# Editing a nanobody against a bacterial GIY-YIG domain-containing protein

The target, a bacterial GIY-YIG domain-containing protein, has this sequence: MARWFCYLLECADGSLYTGITPALERRVRRHNDGSASKYTRARRPVRLVWAEPWPDRASASRREWHVKRLPRVAKRTLALRGAETR

The starting binder is a nanobody of 124 residues: QVQLVESGGGLVQPGGSLRLSCAASGFTLSDYDMGWFRQDPGKEREFVAALSSSGRRTAYADSVKGRFTISRDNAKNTLYLQMNNPKPEDTAVYYCARFLVNTIYYDTGLVDYWGQGTQVTVSS

This is the structural model for those sequences.
């Protein structure tokens, strides 16, 4: 079965964009070439700062809904868990 | 242009040792989380070991923990896998991998570059 990801991008203005995709590398390229969303097109370059695998699109979508509603500090905390802070 | 080139594979006896190398070019190895995966014919690649960009965190598949050690040499821009006490079930093609993002999820969909692979065969 296809794997889905819920992800966060850091935009050039420091804002965070939440999305889902079955293909992370392609999706990030589409954001940076301006063909993915109006929000990120205006705030390029963007970089991937967090991603989380999910078994299907429905579960990734439920996670996306939750992550979008997190305060900025909580979204930053998700990104930091993937990076060593010390 | 990003490249990962594995070497050091070959035939090894059970209980012996082998060290795999992955020479990276086109990027600085220590800027990325890096890993090793392996693959049997007809199967999906499976996680073996990972090293965080800082070098302070390592992770291992349960099947290799205590026997394999991931490390790197930043001056040589090279990642290593030390394989001690290999077993016949460790026979596989071994791949060096660069992760798209710093992660604790060692999923192949989070890999943006793979090496060509090096065969390791553990004789019975």
């Amino acid at each position: 079965m296809a794997r889905w990801f819920c992800y966060l991008l850091e935009c050039a203005d420091g804002s965070l964009y939440t999305g889902i995709t079955p293909a992370l590398e392609r999706r990030v390229r589409r954001h940076n070439d301006g063909s993915a969303s109006k929000y990120t097109r205006a705030r390029r370059p963007v970089r991937l700062v967090w991603a989380e695998p999910w078994p299907d699109r429905a579960s990734a979508s439920r996670r996306e809904w939750h992550v979008k509603r997190l305060p900025r500090v909580a979204k930053r905390t998700l990104a930091l868990r993937g990076a060593e802070t010390r | 242009q990003v490249q990962l080139v594995e070497s050091g594979g070959g035939l090894v006896q059970p209980g012996g040792s082998l060290r795999l190398s992955c020479a990276a070019s086109g990027f600085t190895l220590s800027d990325y989380d890096m890993g090793w995966f392996r693959q049997d014919p007809g199967k999906e690649r499976e996680f073996v070991a990972a090293l965080s960009s800082s070098g302070r965190r390592t992770a291992y598949a349960d099947s290799v923990k205590g026997r394999f050690t991931i490390s790197r040499d930043n001056a040589k821009n090279t990642l290593y896998l030390q394989m001690n006490n290999p077993k016949p079930e460790d026979t596989a093609v071994y791949y060096c991998a660069r992760f798209l993002v710093n992660t604790i999820y060692y999923d192949t969909g989070l890999v943006d570059y793979w090496g060509q692979g090096t065969q390791v065969t553990v004789s019975s």

Residues are numbered sequentially along each chain, not by an antibody numbering scheme. All structures and binding changes described here are computed predictions, and none has been observed experimentally.

The starting binder meets the target mainly through CDR3. Its Leu100, Val101 and Leu110 cover a largely hydrophobic surface formed by the target's strand residues Phe5, Leu48 and Val49 and helix residues Leu24 and Glu25. The binder's Tyr105 and Asp107 make polar contacts with the target's Glu52 and Arg3, respectively, while CDR2 reaches Glu84 and Arg86 at the target's C-terminal end. Each variant is made from the best design so far, the current lead, and compared with it.

## D107T

At first pass, D107T is predicted to hurt binding severely. In CDR3, Asp107 forms a salt bridge with the target's Arg3 and rests against its Phe5. Threonine is uncharged and branches close to the backbone, so it cannot supply that ion pair. The variant has no reliable modelled pose, which leaves the lost charge a plausible but unconfirmed cause. Asp107 stays.

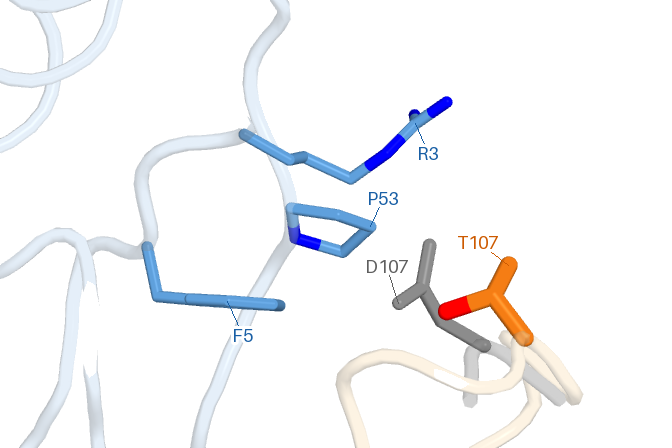
D107T is shown near the target's Arg3, Phe5 and Pro53, with the old side chain gray, the new one orange and target residues blue. Each close-up shows one of several predicted models, with close polar atoms joined by dashes; a bond that most other predictions lack is treated as absent in the text.

## D112Q

For D112Q, the computed call is better binding. Asp112, late in CDR3, only grazes the target's Glu25, whereas Gln112 packs against it and forms a hydrogen bond. Two neighbouring carboxylates tend to repel, so the gain probably comes from substituting a longer, neutral side chain that can donate a hydrogen bond. The edit joins the current lead.

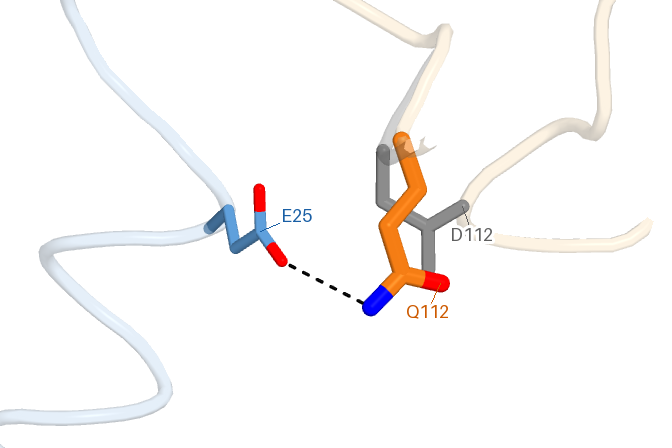
D112Q is shown beside the target's Glu25.

## N102H

In the N102H variant, predicted recognition of the target improves over the current lead. Asparagine and histidine at this CDR3 position both lie against the target's Gly82 and Ala83. The flat ring may cover these small residues more fully, but the unchanged contacts do not explain the gain. His102 is carried forward.

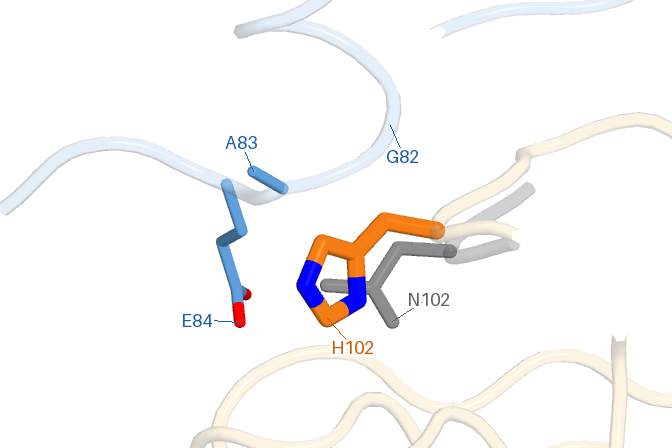
N102H is shown with the target's Gly82, Ala83 and Glu84.

## V101I and I104R

With V101I and I104R together, the binder is expected to bind more tightly. Val101 contacts the target's Leu48 and Val49, while the larger Ile101 contacts Leu48, Trp50 and Ala51. Further along CDR3, Ile104 scarcely reaches the target's Arg81, but Arg104 hydrogen-bonds to its backbone.

The binder's Thr103 also gains a backbone-to-backbone hydrogen bond with the target's Gly82. Meanwhile, binder residues Leu100 and His102 lose their packing on Leu24 and Gly82, respectively. This comparison alone cannot divide the credit, and both edits are kept.

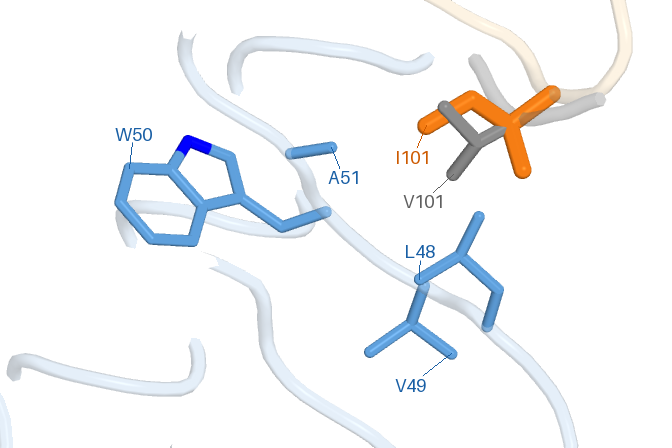
V101I is shown against the target's Leu48, Val49, Trp50 and Ala51.

## G109L

The G109L variant is assessed here, and its predicted binding is far weaker than that of the current lead. Gly109 in CDR3 makes only glancing contact with the target's Phe5 and Leu24. Leucine packs against Arg3 and Phe5, and the binder's Leu100 regains Leu24.

However, the binder's Asp107 no longer packs on Phe5 or Pro53, and its Leu110 loses Leu24. The added bulk appears to displace neighbours that already fit the target well. Gly109 is retained.

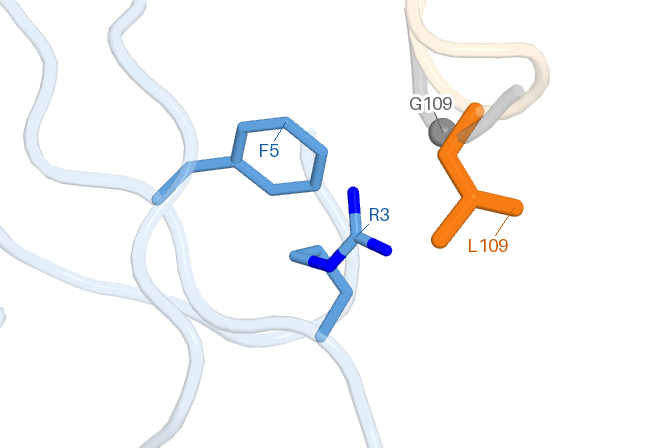
G109L is shown next to the target's Arg3 and Phe5.

## I101V

Modelled binding after I101V is on par with that of the current lead. Restoring valine exchanges contacts with the target's Trp50 and Ala51 for one with Val49, while preserving Leu48. The binder's Leu100 and His102 recover their packing on Leu24 and Gly82.

Either branched hydrophobic residue thus seems to serve. Because this variant still carries Arg104, it also suggests that I104R supplied the earlier paired gain. The current lead keeps Ile101.

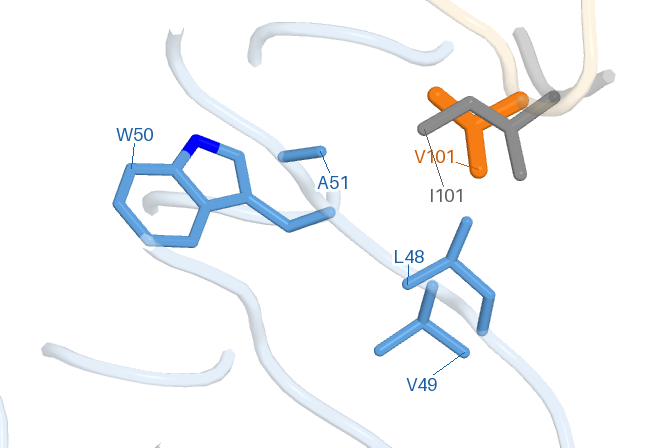
I101V is shown against the target's Leu48, Val49, Trp50 and Ala51.

## S53N

At first pass, S53N seems neutral for predicted binding. Ser53 in CDR2 has no persistent target contact, and asparagine only brushes the target's Glu84. The binder's Arg57 gains packing on Glu84 as well, without evident benefit. Position 53 is probably too peripheral for this modest polar exchange to matter, and serine remains.

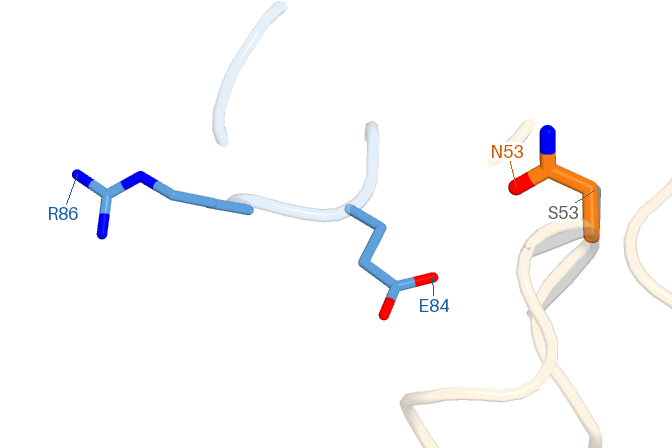
S53N is shown near the target's Glu84 and Arg86.

## G109M

For G109M, the computed call is much worse binding. Methionine replaces glycine's light contact with packing on the target's Phe5, but the binder's Asp107 again loses Pro53. Even a flexible, unbranched side chain seems to disturb this part of CDR3. The edit is discarded.

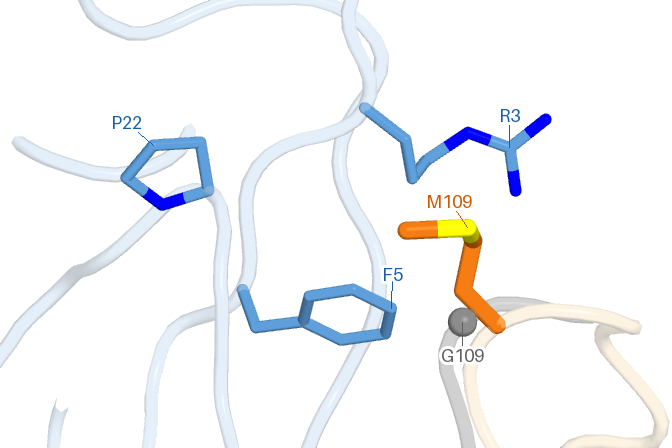
G109M is shown with the target's Arg3, Phe5 and Pro22.

## G109R

In the G109R variant, predicted recognition is far poorer than in the current lead. Arginine packs on the target's Phe5, and the binder's Leu100 regains Leu24, but its Asp107 loses packing on both Phe5 and Pro53.

Positive charge near the target's Arg3 may add a penalty, yet uncharged leucine and methionine also fare badly. The likelier shared cause is a lack of room, or a loop conformation that needs glycine's backbone freedom. Gly109 stays.

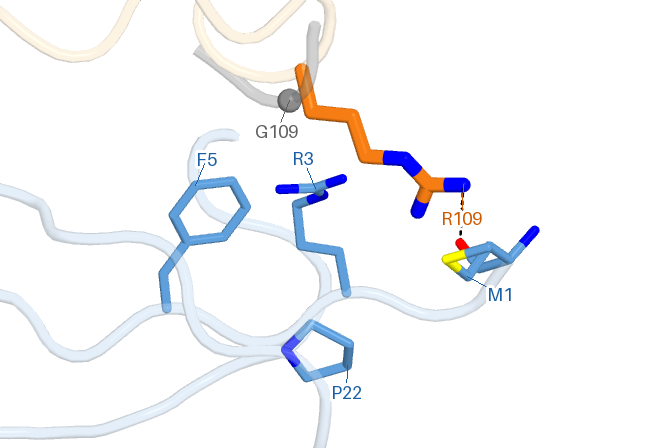
G109R is shown with the target's Met1, Arg3, Phe5 and Pro22.

## L100I and T103R

With L100I and T103R, the binder is expected to bind far less tightly. In the current lead, Leu100 lies against the target's Glu25 and Leu48, and the backbone of Thr103 hydrogen-bonds to that of the target's Gly82.

Isoleucine moves a branch closer to the backbone, and arginine adds length and charge. Either could upset CDR3, but no dependable pose emerges, and neither edit is tested alone. Both are dropped.

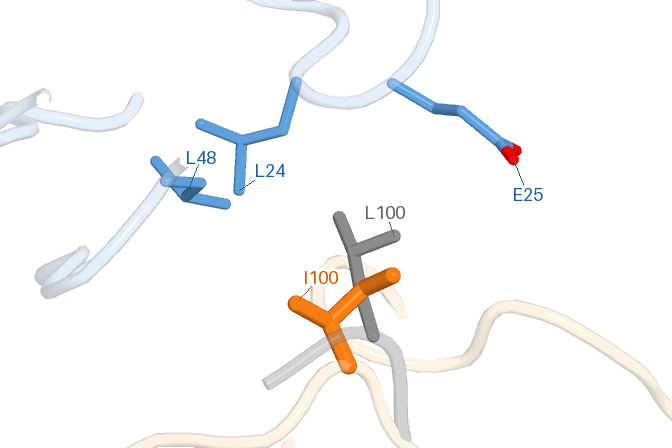
L100I is shown near the target's Leu24, Glu25 and Leu48, with the variant laid onto the earlier design's pose.

## D33H

Next assessed is D33H, whose predicted binding is stronger than that of the current lead. The CDR1 residue itself makes little contact: aspartate grazes the target's Gly82, and histidine grazes Thr85.

The larger changes lie elsewhere. In CDR2, Ser52 and Ser54 gain hydrogen bonds to the backbone of the target's Arg86, and Ser52 also packs against it. In CDR3, His102 loses the target's Ala83, and Thr103 loses its bond to Gly82. The benefit may therefore be indirect, arising as the target's C-terminal end settles differently against CDR2. His33 is adopted.

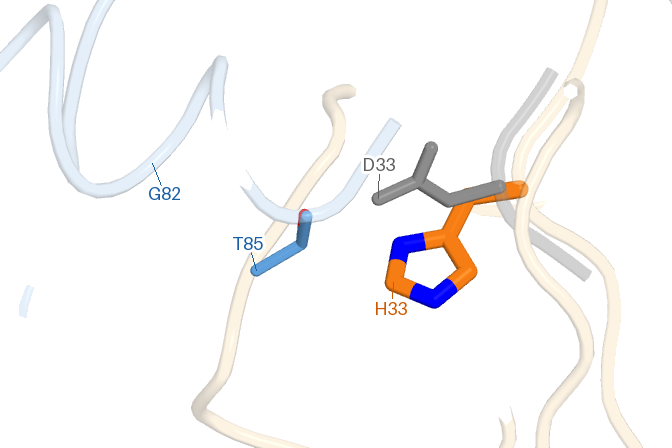
D33H is shown near the target's Gly82 and Thr85.

## R57T and I101V

Modelled binding after R57T and I101V is worse than that of the current lead. Arg57 in CDR2 hydrogen-bonds to the backbone of the target's Glu84 and packs on Glu84 and Thr85. The shorter threonine keeps only the Thr85 contact. At binder position 101, valine keeps the target's Leu48 and trades Trp50 for Val49.

Since I101V was neutral earlier, losing arginine's reach is the likelier cause, although the background has changed and R57T is not tested alone. Neither edit is kept.

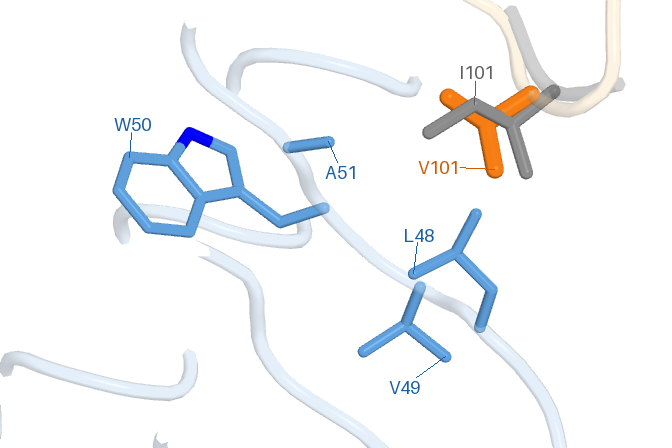
I101V is shown beside the target's Leu48, Val49, Trp50 and Ala51.

## T103S and Y105R

At first pass, T103S with Y105R is predicted to weaken binding greatly. The backbone of Thr103 hydrogen-bonds to the target's Thr85 in the current lead, whereas Ser103 bonds to the backbone of Ala51. Tyr105 hydrogen-bonds to the target's Glu52 and packs on Glu52 and Pro53. Arg105 instead bonds to the Pro53 backbone and packs on Pro53 and Trp54, forming no salt bridge with Glu52.

CDR2 also loosens: Ser52 loses its contacts with the target's Arg86, and Arg57 loses its bond to Glu84. The new contacts apparently cannot offset these losses, though neither edit can be singled out. Both are rejected.

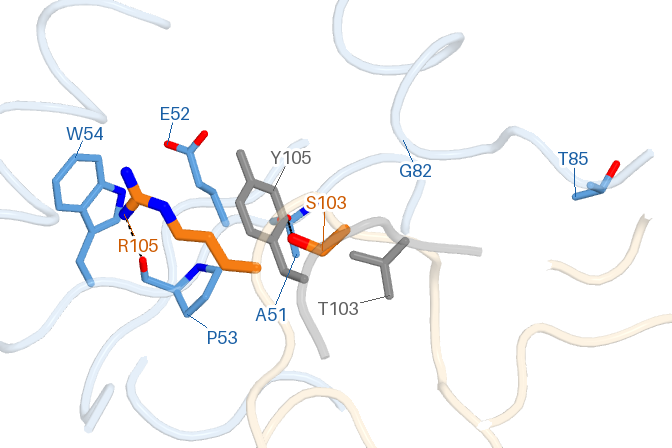
T103S and Y105R are shown with the target's Ala51, Glu52, Pro53, Trp54, Gly82 and Thr85.

## D107Y

For D107Y, the computed call is far worse binding. Asp107 pairs with the target's Arg3 and packs on Arg3, Phe5 and Pro53. Tyrosine contacts Ala2 and Pro53 but forfeits the salt bridge, and the binder's Tyr105 loses its hydrogen bond to Glu52. As with threonine, removing the negative charge seems costly. Aspartate remains.

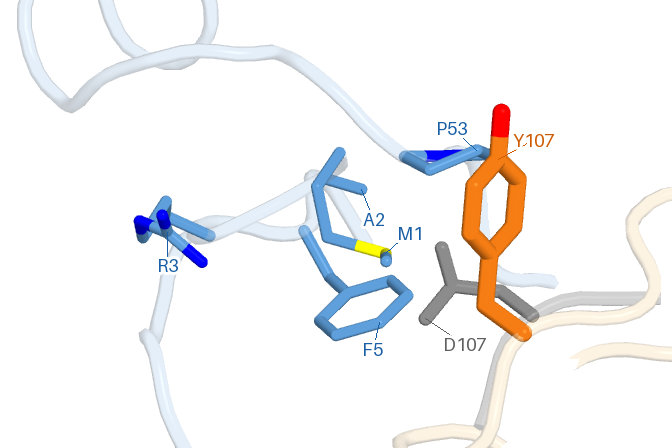
D107Y is shown with the target's Met1, Ala2, Arg3, Phe5 and Pro53.

## D107E

In the D107E variant, predicted recognition is about equal to that of the current lead. Glutamate preserves the salt bridge with the target's Arg3 and the contact with Pro53, though it no longer packs on Arg3 or Phe5. Alongside threonine and tyrosine, this suggests that charge matters more here than exact length. The current lead keeps Asp107.

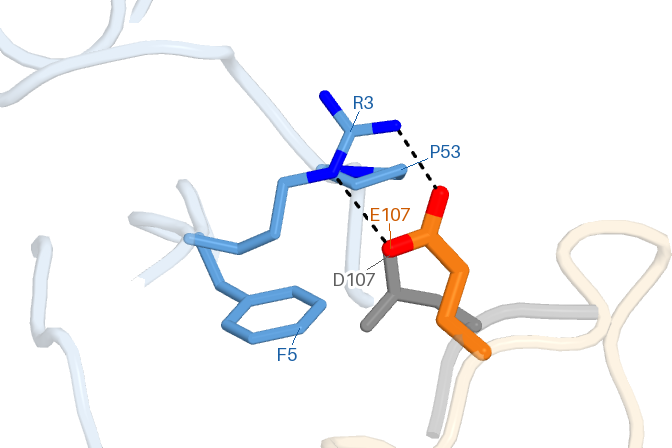
D107E is shown near the target's Arg3, Phe5 and Pro53.

## S52G

With S52G, the binder is expected to bind more tightly. Ser52 in CDR2 packs on the target's Arg86 and hydrogen-bonds to its backbone, while glycine only skims Thr85 and Arg86. In exchange, the binder's His33 now packs on Thr85, and its Arg57 gains packing on Arg86 while losing it on Glu84. Removing the side chain may let these neighbours fit closely enough to outweigh the lost bond. The edit is kept.

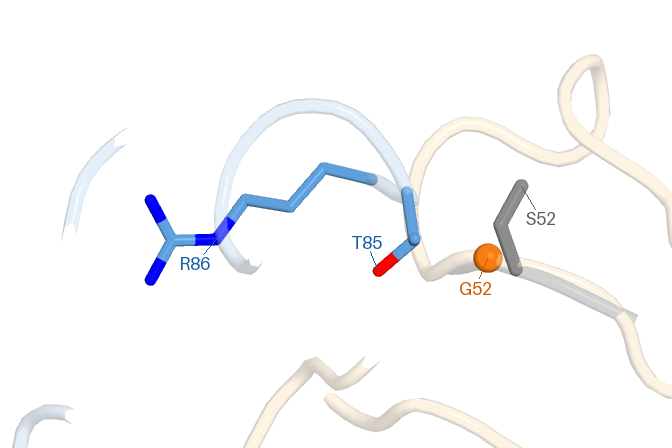
S52G is shown beside the target's Thr85 and Arg86.

## The resulting design

The best design carries D33H, S52G, V101I, N102H, I104R and D112Q. It has a confidently modelled interface and is predicted to bind far better than the starting nanobody.

Its sequence is: QVQLVESGGGLVQPGGSLRLSCAASGFTLSDYHMGWFRQDPGKEREFVAALGSSGRRTAYADSVKGRFTISRDNAKNTLYLQMNNPKPEDTAVYYCARFLIHTRYYDTGLVQYWGQGTQVTVSS

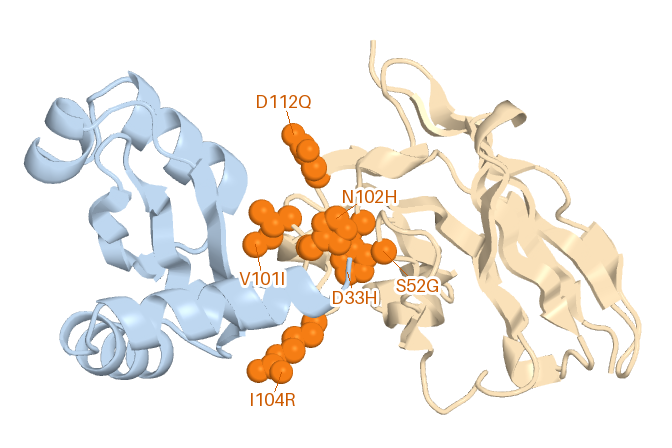
The final complex is shown with the target pale blue, the binder pale orange and side chains that differ from the start as orange spheres.

## What this target wants from a binder

The predictions favor a CDR3 that combines hydrophobic packing with well-placed polar groups. The binder's Leu100 and Leu110 cover the target's Leu24, Glu25 and Phe5, while isoleucine or valine at 101 covers Leu48. An acidic residue at binder position 107 suits the target's Arg3, and neutral Gln112 suits Glu25. The binder's Tyr105 lies on Glu52 and Pro53. Histidine at 102 and arginine at 104 are also favored, although Arg104 ends up near the like charge of the target's Arg81.

At the target's C-terminal end, Glu84 to Arg86, the predictions favor His33, a long hydrogen-bond donor such as Arg57, and glycine at 52, with Ser54 and Thr103 providing further hydrogen bonds.

They argue most clearly against adding bulk at binder position 109 or removing the negative charge at 107. Changes to Arg57, Leu100, Thr103 and Tyr105 also warrant caution, though that evidence comes only from paired edits. Throughout, a new contact is best judged together with what it costs the neighbouring residues.